# Nanobody design against ribosomal protein L18e

The target was L18e, a protein of the 50S ribosomal subunit, from the DPANN group of archaea; the sequence used may represent a single domain.

Target sequence: MKLRNFTDNSKKELILALKKQHVKDKKQLWLDLAKRLNKASRNMPAVNLKKIEQNTKENDIVIVAGKILSDGELSKKITLCSFNASESALDKIKEANCKYIGFDELMKLKKLNNVKIMA

Starting nanobody (VHH, 119 residues): QVQLVESGGGLVQAGGSLRLSCGASGTTFSFIWMGWYRQASGKQRELVASINSAGITDYADSVKGRFTISRDNAKNTVYLQMNSLKPEDTAVYYCKARDNGDYDLNSYWGQGTQVTVSS

Co-folded model of the target and the binder:
């Protein structure tokens, strides 16, 4: 069984990629995200859609270095990025016509205006 | 066309073990989310276990410590190892996967495999 090795490797690979991206473009965002992801799983944030909706504006990019949970609704056109999301949260993100991206795609974006890290 | 095919179901005595597999065909994309649901006769379909592309797992309380989800990204296959089976685990088990290749968050269901646990 390789379950633990997959989880450890994928998280470590992401943290290393974020650190490399920080060196490349000098943005503190990547180092901050790497530090947030470098926490024990029990200390990573879990953020409901309700909190995201209450604290965002149209066209924001919302980053959760943790899990997005499904309580609440989305009514704004936003882009969400997270380490994990419940399946029901992904349903609601799809239904609201919001965009969900991974961290690899986040690092490729040329325009990073209106970025919010939520915990 | 994406197709999910479950296998590994069957009849087993209480306390026994089964391993379910769900293979995906018809796609060139890795799934961002894969999971197992179950539906007992006369009951609603419930999420049992899930795993994302980073290997992060979630479990229903009723199966924690007994069931283990894992995935092989190279084969687009998800597994559910079911130990210490109880009659209450009797259900049709369904595989679900979610793609995000074009940011569509499309989901796909398998046809289901029967698990029956006798006392």
């Amino acid at each position: 069984m390789k379950l633990r090795n997959f989880t450890d490797n994928s998280k470590k690979e992401l943290i290393l990629a974020l650190k490399k991206q920080h060196v490349k473009d000098k943005k503190q965002l990547w180092l901050d995200l790497a530090k947030r992801l470098n926490k024990a799983s029990r200390n990573m944030p879990a953020v409901n859609l309700k909190k995201i909706e209450q604290n965002t504006k149209e066209n924001d990019i919302v980053i959760v270095a943790g899990k997005i949970l499904s309580d609440g609704e989305l009514s704004k056109k936003i882009t969400l990025c997270s380490f994990n999301a419940s399946e029901s949260a992904l349903d609601k993100i799809k239904e609201a016509n919001c965009k969900y991206i991974g961290f690899d795609e986040l690092m490729k974006l040329k325009k990073l205006n209106n970025v919010k890290i939520m915990a | 066309q994406v197709q999910l095919v479950e296998s590994g179901g069957g009849l087993v005595q209480a306390g026994g073990s089964l391993r379910l597999s769900c293979g995906a065909s018809g796609t060139t994309f890795s799934f961002i989310w894969m999971g197992w649901y179950r539906q007992a006769s006369g009951k609603q379909r419930e999420l049992v276990a899930s795993i994302n592309s980073a290997g992060i797992t979630d479990y229903a309380d009723s199966v924690k410590g007994r069931f283990t989800i894992s995935r092989d990204n190279a084969k687009n296959t998800v597994y559910l190892q079911m130990n210490s089976l109880k009659p209450e685990d009797t259900a049709v088990y369904y595989c679900k996967a979610r793609d995000n290749g074009d940011y569509d968050l499309n989901s796909y269901w398998g046809q289901g495999t029967q698990v029956t646990v006798s006392s």

The site spanned helices, strands and loops of the target. It offered nonpolar surface at Phe83, Leu90, Ile93 and Tyr100, alongside polar Asn84, acidic Glu87, Asp91 and Glu105, and basic Lys94 and Lys99.

All structures and binding changes here were computed, not measured. Numbering runs sequentially along each chain and follows no antibody scheme. Replacements were all in the nanobody, and each variant was compared with the parent sequence, the best design up to that point.

## 1. Tyr59Ile + Tyr103Phe + Leu105Phe

This variant was expected to equal the parent sequence in binding. In CDR3, Tyr103 had lain against target Lys99, Ile101 and Glu105, hydrogen-bonding to the last; phenylalanine, lacking the hydroxyl, made no lasting contact. Nanobody Phe105 added target Leu90 to leucine's partners Ile93, Lys94 and Tyr100, perhaps compensating. CDR2 position 59 had no stable contact either way.

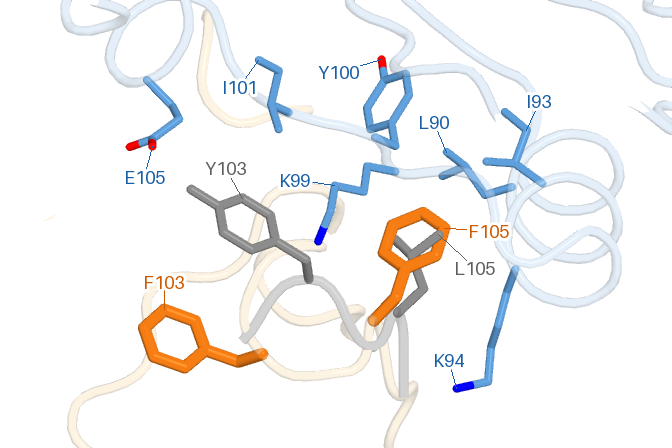
Leu105Phe and Tyr103Phe with target Leu90, Tyr100 and Glu105; in close-ups, old side chains are gray, new ones orange and target residues blue. In every panel, a dashed line is a polar contact in that particular model; the discussion ignores those that don't recur across predictions.

## 2. Gly55Ser + Tyr103Pro

With these replacements, binding was presumably reduced. In CDR2, Gly55's backbone hydrogen bond to target Thr7 gave way to serine contacts with target Ser10 and Lys11. Proline lost Tyr103's contacts, and the nanobody shifted. The phenylalanine variant had lost those too, so altered backbone preferences may have mattered more.

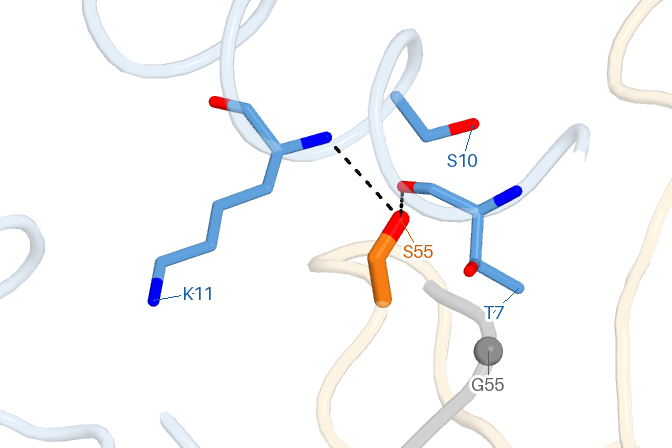
Gly55Ser with target Thr7, Ser10 and Lys11.

## 3. Ile56Phe + Lys96Tyr + Arg98Val

This combination likely disfavored complex formation strongly, and no reliable binding mode emerged. CDR2's Ile56 had rested on target Phe83 and Asn84. In CDR3, Lys96 had formed a salt bridge with target Glu87, and Arg98 with Glu87 and Asp91. Removing both positive charges beside this acidic patch was a plausible cause.

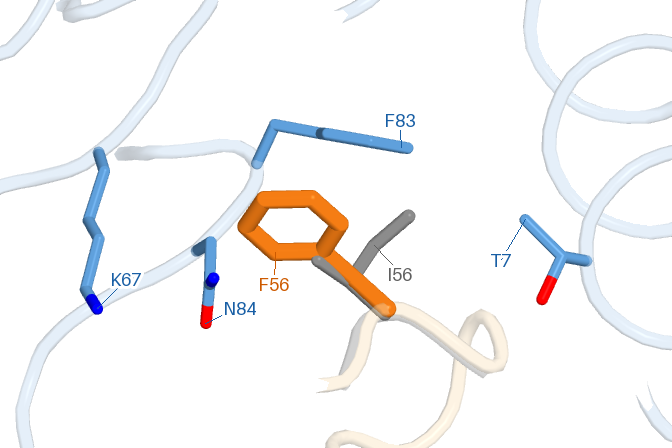
Ile56Phe laid onto the parent's pose, with target Phe83 and Asn84.

## 4. Ile56Val + Asp58Tyr + Arg98Thr

This was probably a much worse binder, and it could not be placed reliably. CDR2's Asp58 had paired with target Lys67 and hydrogen-bonded to Asn84. Neither tyrosine there nor threonine at 98 could form the former salt bridges, though the three effects were inseparable.

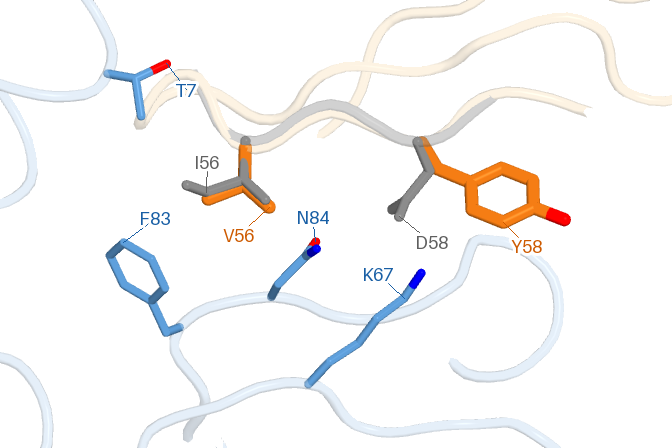
Ile56Val and Asp58Tyr laid onto the parent's pose, with target Lys67, Phe83 and Asn84.

## 5. Trp33Tyr + Leu105Val

The variant was expected to fall far short of the parent sequence. CDR1's Trp33 had covered target Glu87 and Leu90; tyrosine hydrogen-bonded to Glu87 but left Leu90. Nanobody Val105 reached target Leu90 and lost Ile93, and the pose moved. Giving up tryptophan's broad ring may have outweighed the new bond.

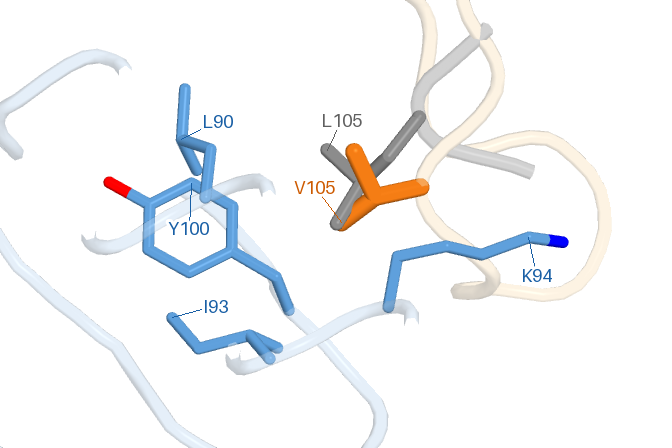
Leu105Val with target Leu90, Ile93, Lys94 and Tyr100.

## 6. Asn52Asp + Ile56Thr

With this pair, predicted binding dropped sharply, leaving no dependable pose. CDR2's Asn52 had hydrogen-bonded to target Asn84 and the Phe83 backbone. Aspartate cannot donate a hydrogen bond as the amide can, and threonine offers Phe83 less nonpolar surface than isoleucine; either could have contributed.

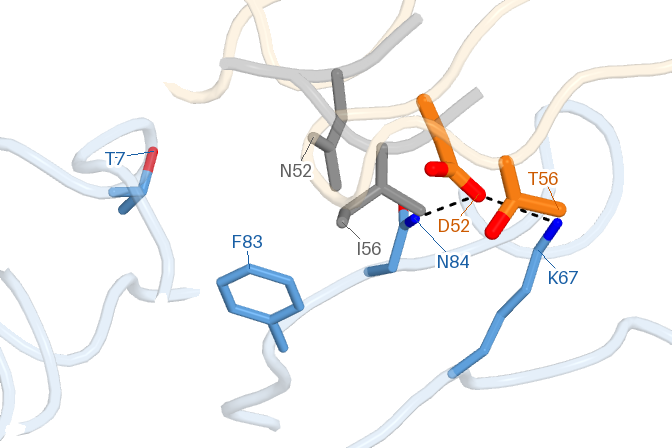
Asn52Asp and Ile56Thr with target Phe83 and Asn84.

## 7. Trp33Leu + Lys96His

These replacements likely disfavored complex formation. Leucine only grazed target Glu87 and Leu90, which tryptophan had covered, and histidine offered Glu87 a hydrogen bond in place of a salt bridge. Both changes apparently loosened the hold on that helix.

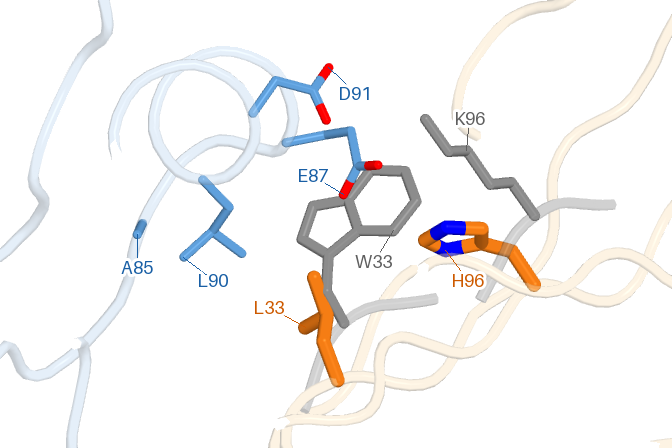
Trp33Leu and Lys96His with target Glu87, Leu90 and Asp91.

## 8. Asn52Arg + Arg98Tyr + Tyr103Asp

This was probably a far poorer binder, and its placement was uncertain. Arginine may have been too long for Asn52's bonds to target Phe83 and Asn84. The variant also removed Arg98's charge and put an acid at a position that had faced target Glu105.

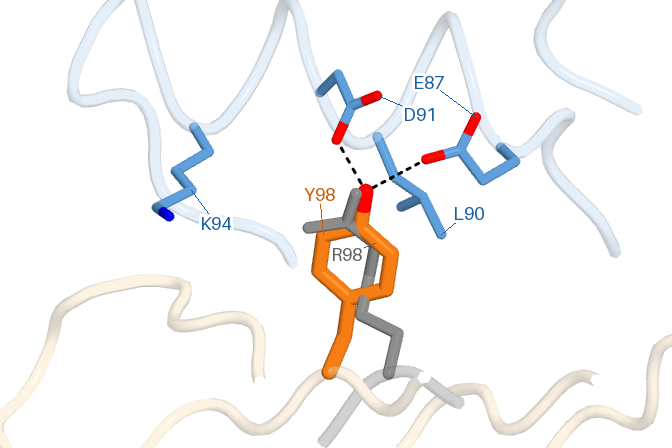
Arg98Tyr with target Glu87, Leu90 and Asp91.

## 9. Ile32Gln + Gly55Tyr + Leu105Tyr

The variant was expected to bind far more weakly, and no trustworthy complex was obtained. CDR1's Ile32 and CDR3's Leu105 had both touched target Tyr100, and both became more polar. A bulky ring also replaced the glycine beside target Thr7. Any of these might have been responsible.

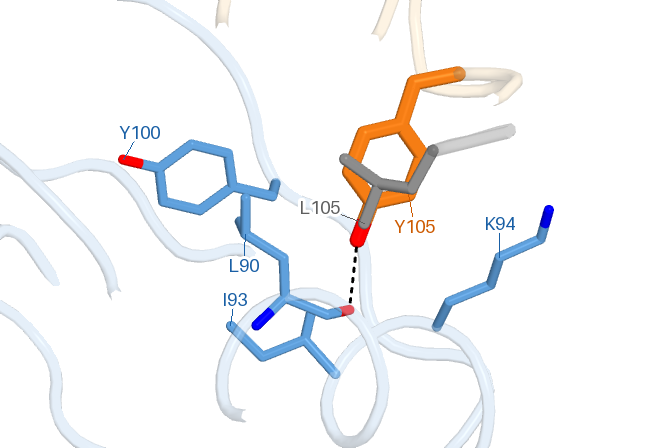
Leu105Tyr with target Ile93, Lys94 and Tyr100.

## 10. Ile56Ser + Asn100Ser

With these serines, binding was presumably much reduced. Nanobody Ser56 still touched target Phe83 and Asn84 and gained a hydrogen bond to the latter, but offered less nonpolar surface. In CDR3, Ser100 lost asparagine's bond to the target Tyr100 backbone. The pose shifted, and nanobody Tyr103 lost its bond to target Glu105.

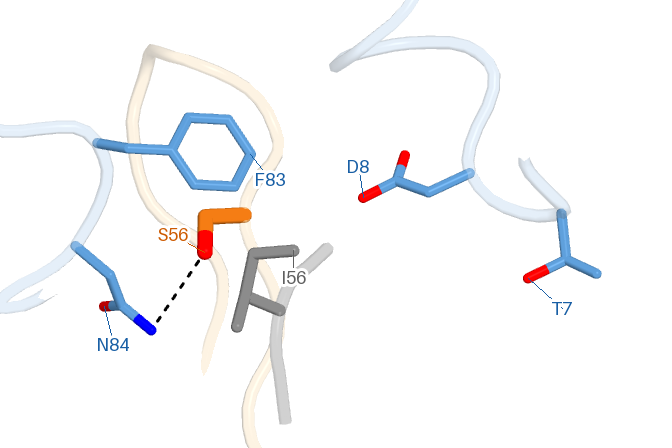
Ile56Ser with target Phe83 and Asn84.

## 11. Ile56Val + Tyr103Phe + Leu105Phe

This set likely left complex formation about unchanged. The phenylalanines behaved as in variant 1. Nanobody Val56 kept target Phe83 and Asn84 and added Thr7, to which neighboring Thr57 hydrogen-bonded. Valine's tolerance here suggested that variant 4 had suffered mainly from its other replacements.

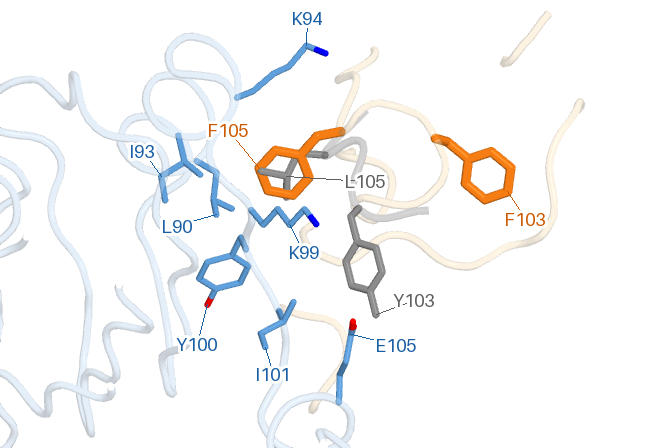
Leu105Phe and Tyr103Phe with target Leu90, Tyr100 and Glu105.

## 12. Ala54Tyr + Arg98Ile + Asn100Ser

This was probably a better binder, and it became the parent sequence. In CDR2, Ala54 had touched only target Phe83, whereas tyrosine also reached Ser10 and Leu14. Nanobody Ile98 gave up arginine's salt bridges but kept target Leu90, and Ser100 lay against target Tyr100.

In the shifted pose, framework Tyr37 hydrogen-bonded to target Glu87, nanobody Asp104 paired with target Lys99, and nanobody Tyr103 bonded backbone to backbone with target Tyr100. Hydrogen bonds to target Lys94 and Glu105 were lost. The added aromatic contact plausibly helped, and Arg98's charge was evidently dispensable in this setting.

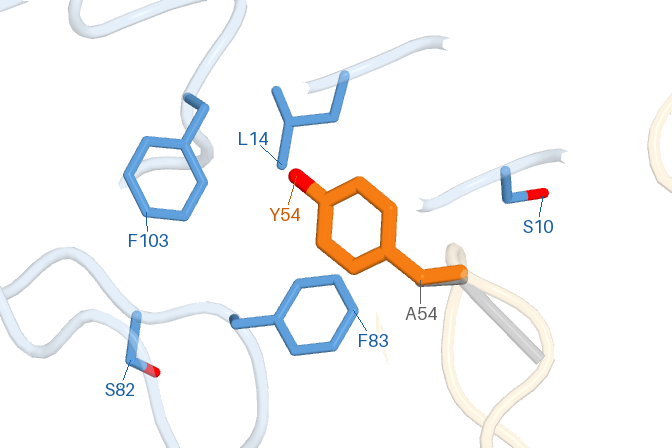
Ala54Tyr with target Ser10, Leu14 and Phe83.

## 13. Ile98Asp + Tyr103Gly + Ser107Asp

The variant was expected to fall well below the new parent sequence, and it had no reliable pose. Aspartate replaced a nonpolar contact with target Leu90 and probably faced repulsion from Glu87 and Asp91. Glycine removed the ring beside target Ile101, while CDR3's Ser107 had only brushed target Lys94.

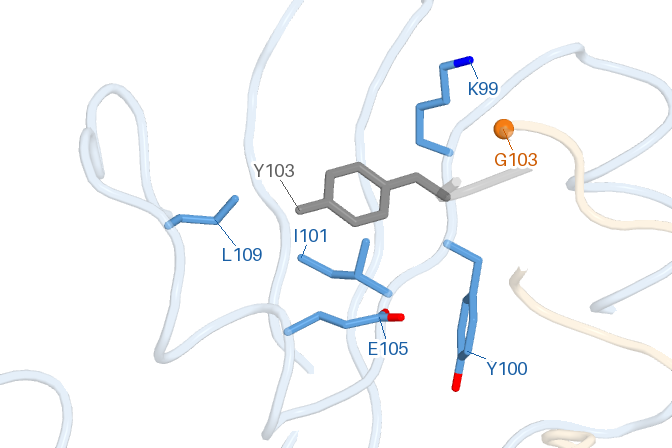
Tyr103Gly laid onto the parent's pose, with target Lys99, Tyr100, Ile101 and Glu105.

## 14. Asp99Leu + Tyr103Gly

With this pair, binding was presumably enhanced, and both replacements were carried forward. Nanobody Gly103 lost the ring's contacts but kept the backbone bond to target Tyr100. Nanobody Ser100 and Asp102 gained hydrogen bonds with target Tyr100 and Lys99, respectively, although Asp102 approached the like-charged target Glu105.

Neither residue at CDR3 position 99 made a lasting contact, so the benefit may have come through loop shape. The result also pointed to the aspartates as variant 13's likelier problem.

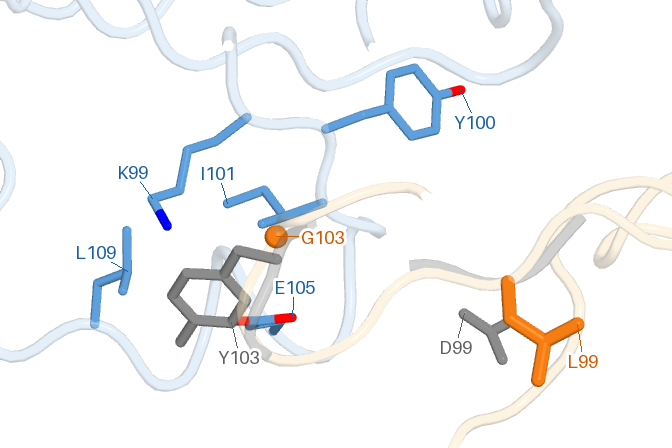
Tyr103Gly and Asp99Leu with target Lys99, Tyr100, Ile101 and Glu105.

## 15. Ile98Leu + Asp104Trp + Leu105Val

These replacements likely had little effect on complex formation. Nanobody Leu98 kept target Leu90. Tryptophan exchanged the Lys99 salt bridge for contact with target Asn97, Cys98 and Lys99, perhaps offsetting Val105's retreat to target Lys94 alone. Valine's presence here made Trp33Tyr the stronger suspect in variant 5, although the parents differed.

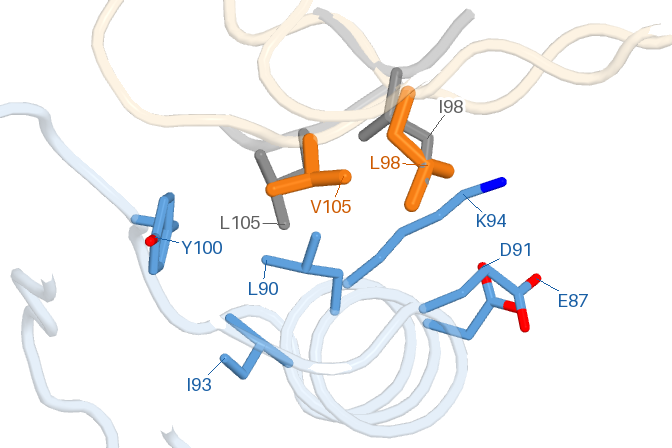
Leu105Val and Ile98Leu with target Leu90, Ile93, Lys94 and Tyr100.

## 16. Asn52Asp + Ser100Leu + Asp104Asn

This was probably a much weaker binder. Nanobody Asp52 kept target Asn84 but lost the Phe83 backbone bond. Leucine touched target Tyr100 without serine's hydrogen bond, and Asn104 lost the salt bridge to target Lys99. Nanobody Tyr54 also lost its hold on target Phe103. These losses together may explain the drop.

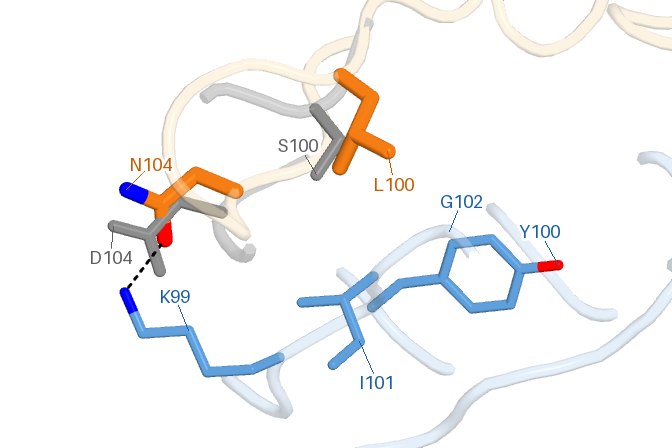
Ser100Leu and Asp104Asn with target Lys99, Tyr100 and Ile101.

## Final design

Variant 14 was the best overall, with a confidently modelled interface and better predicted binding than the start. It carried Ala54Tyr + Arg98Ile + Asp99Leu + Asn100Ser + Tyr103Gly.

Final sequence: QVQLVESGGGLVQAGGSLRLSCGASGTTFSFIWMGWYRQASGKQRELVASINSYGITDYADSVKGRFTISRDNAKNTVYLQMNSLKPEDTAVYYCKAILSGDGDLNSYWGQGTQVTVSS

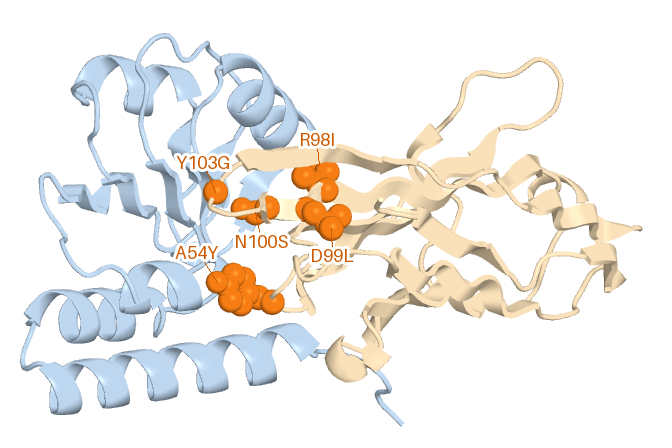
The final complex, with the target pale blue, the nanobody pale orange and side chains differing from the start as orange spheres.

## What the target wanted

No replacement was tested alone, so these preferences are inferences. Around target Phe83 and Asn84, the predictions favored an amide at nanobody position 52, isoleucine or valine at 56, and tyrosine at 54 reaching target Leu14 and Phe103.

Around target Leu90 and Tyr100, they favored nonpolar nanobody side chains: Ile32, Trp33, isoleucine or leucine at 98, and leucine or phenylalanine at 105. Nanobody Lys96 supplied the positive charge for target Glu87 and Asp91, with Tyr37 also bonding to Glu87. Along the strand bearing target Lys99 and Tyr100, they favored backbone hydrogen bonding with small residues at nanobody 100 and 103, plus aspartate or tryptophan at 104.

The predictions argued against combinations that shrank nanobody Trp33, replaced Asn52 or Gly55, made position 56 polar, removed Lys96's charge or put an acid at 98.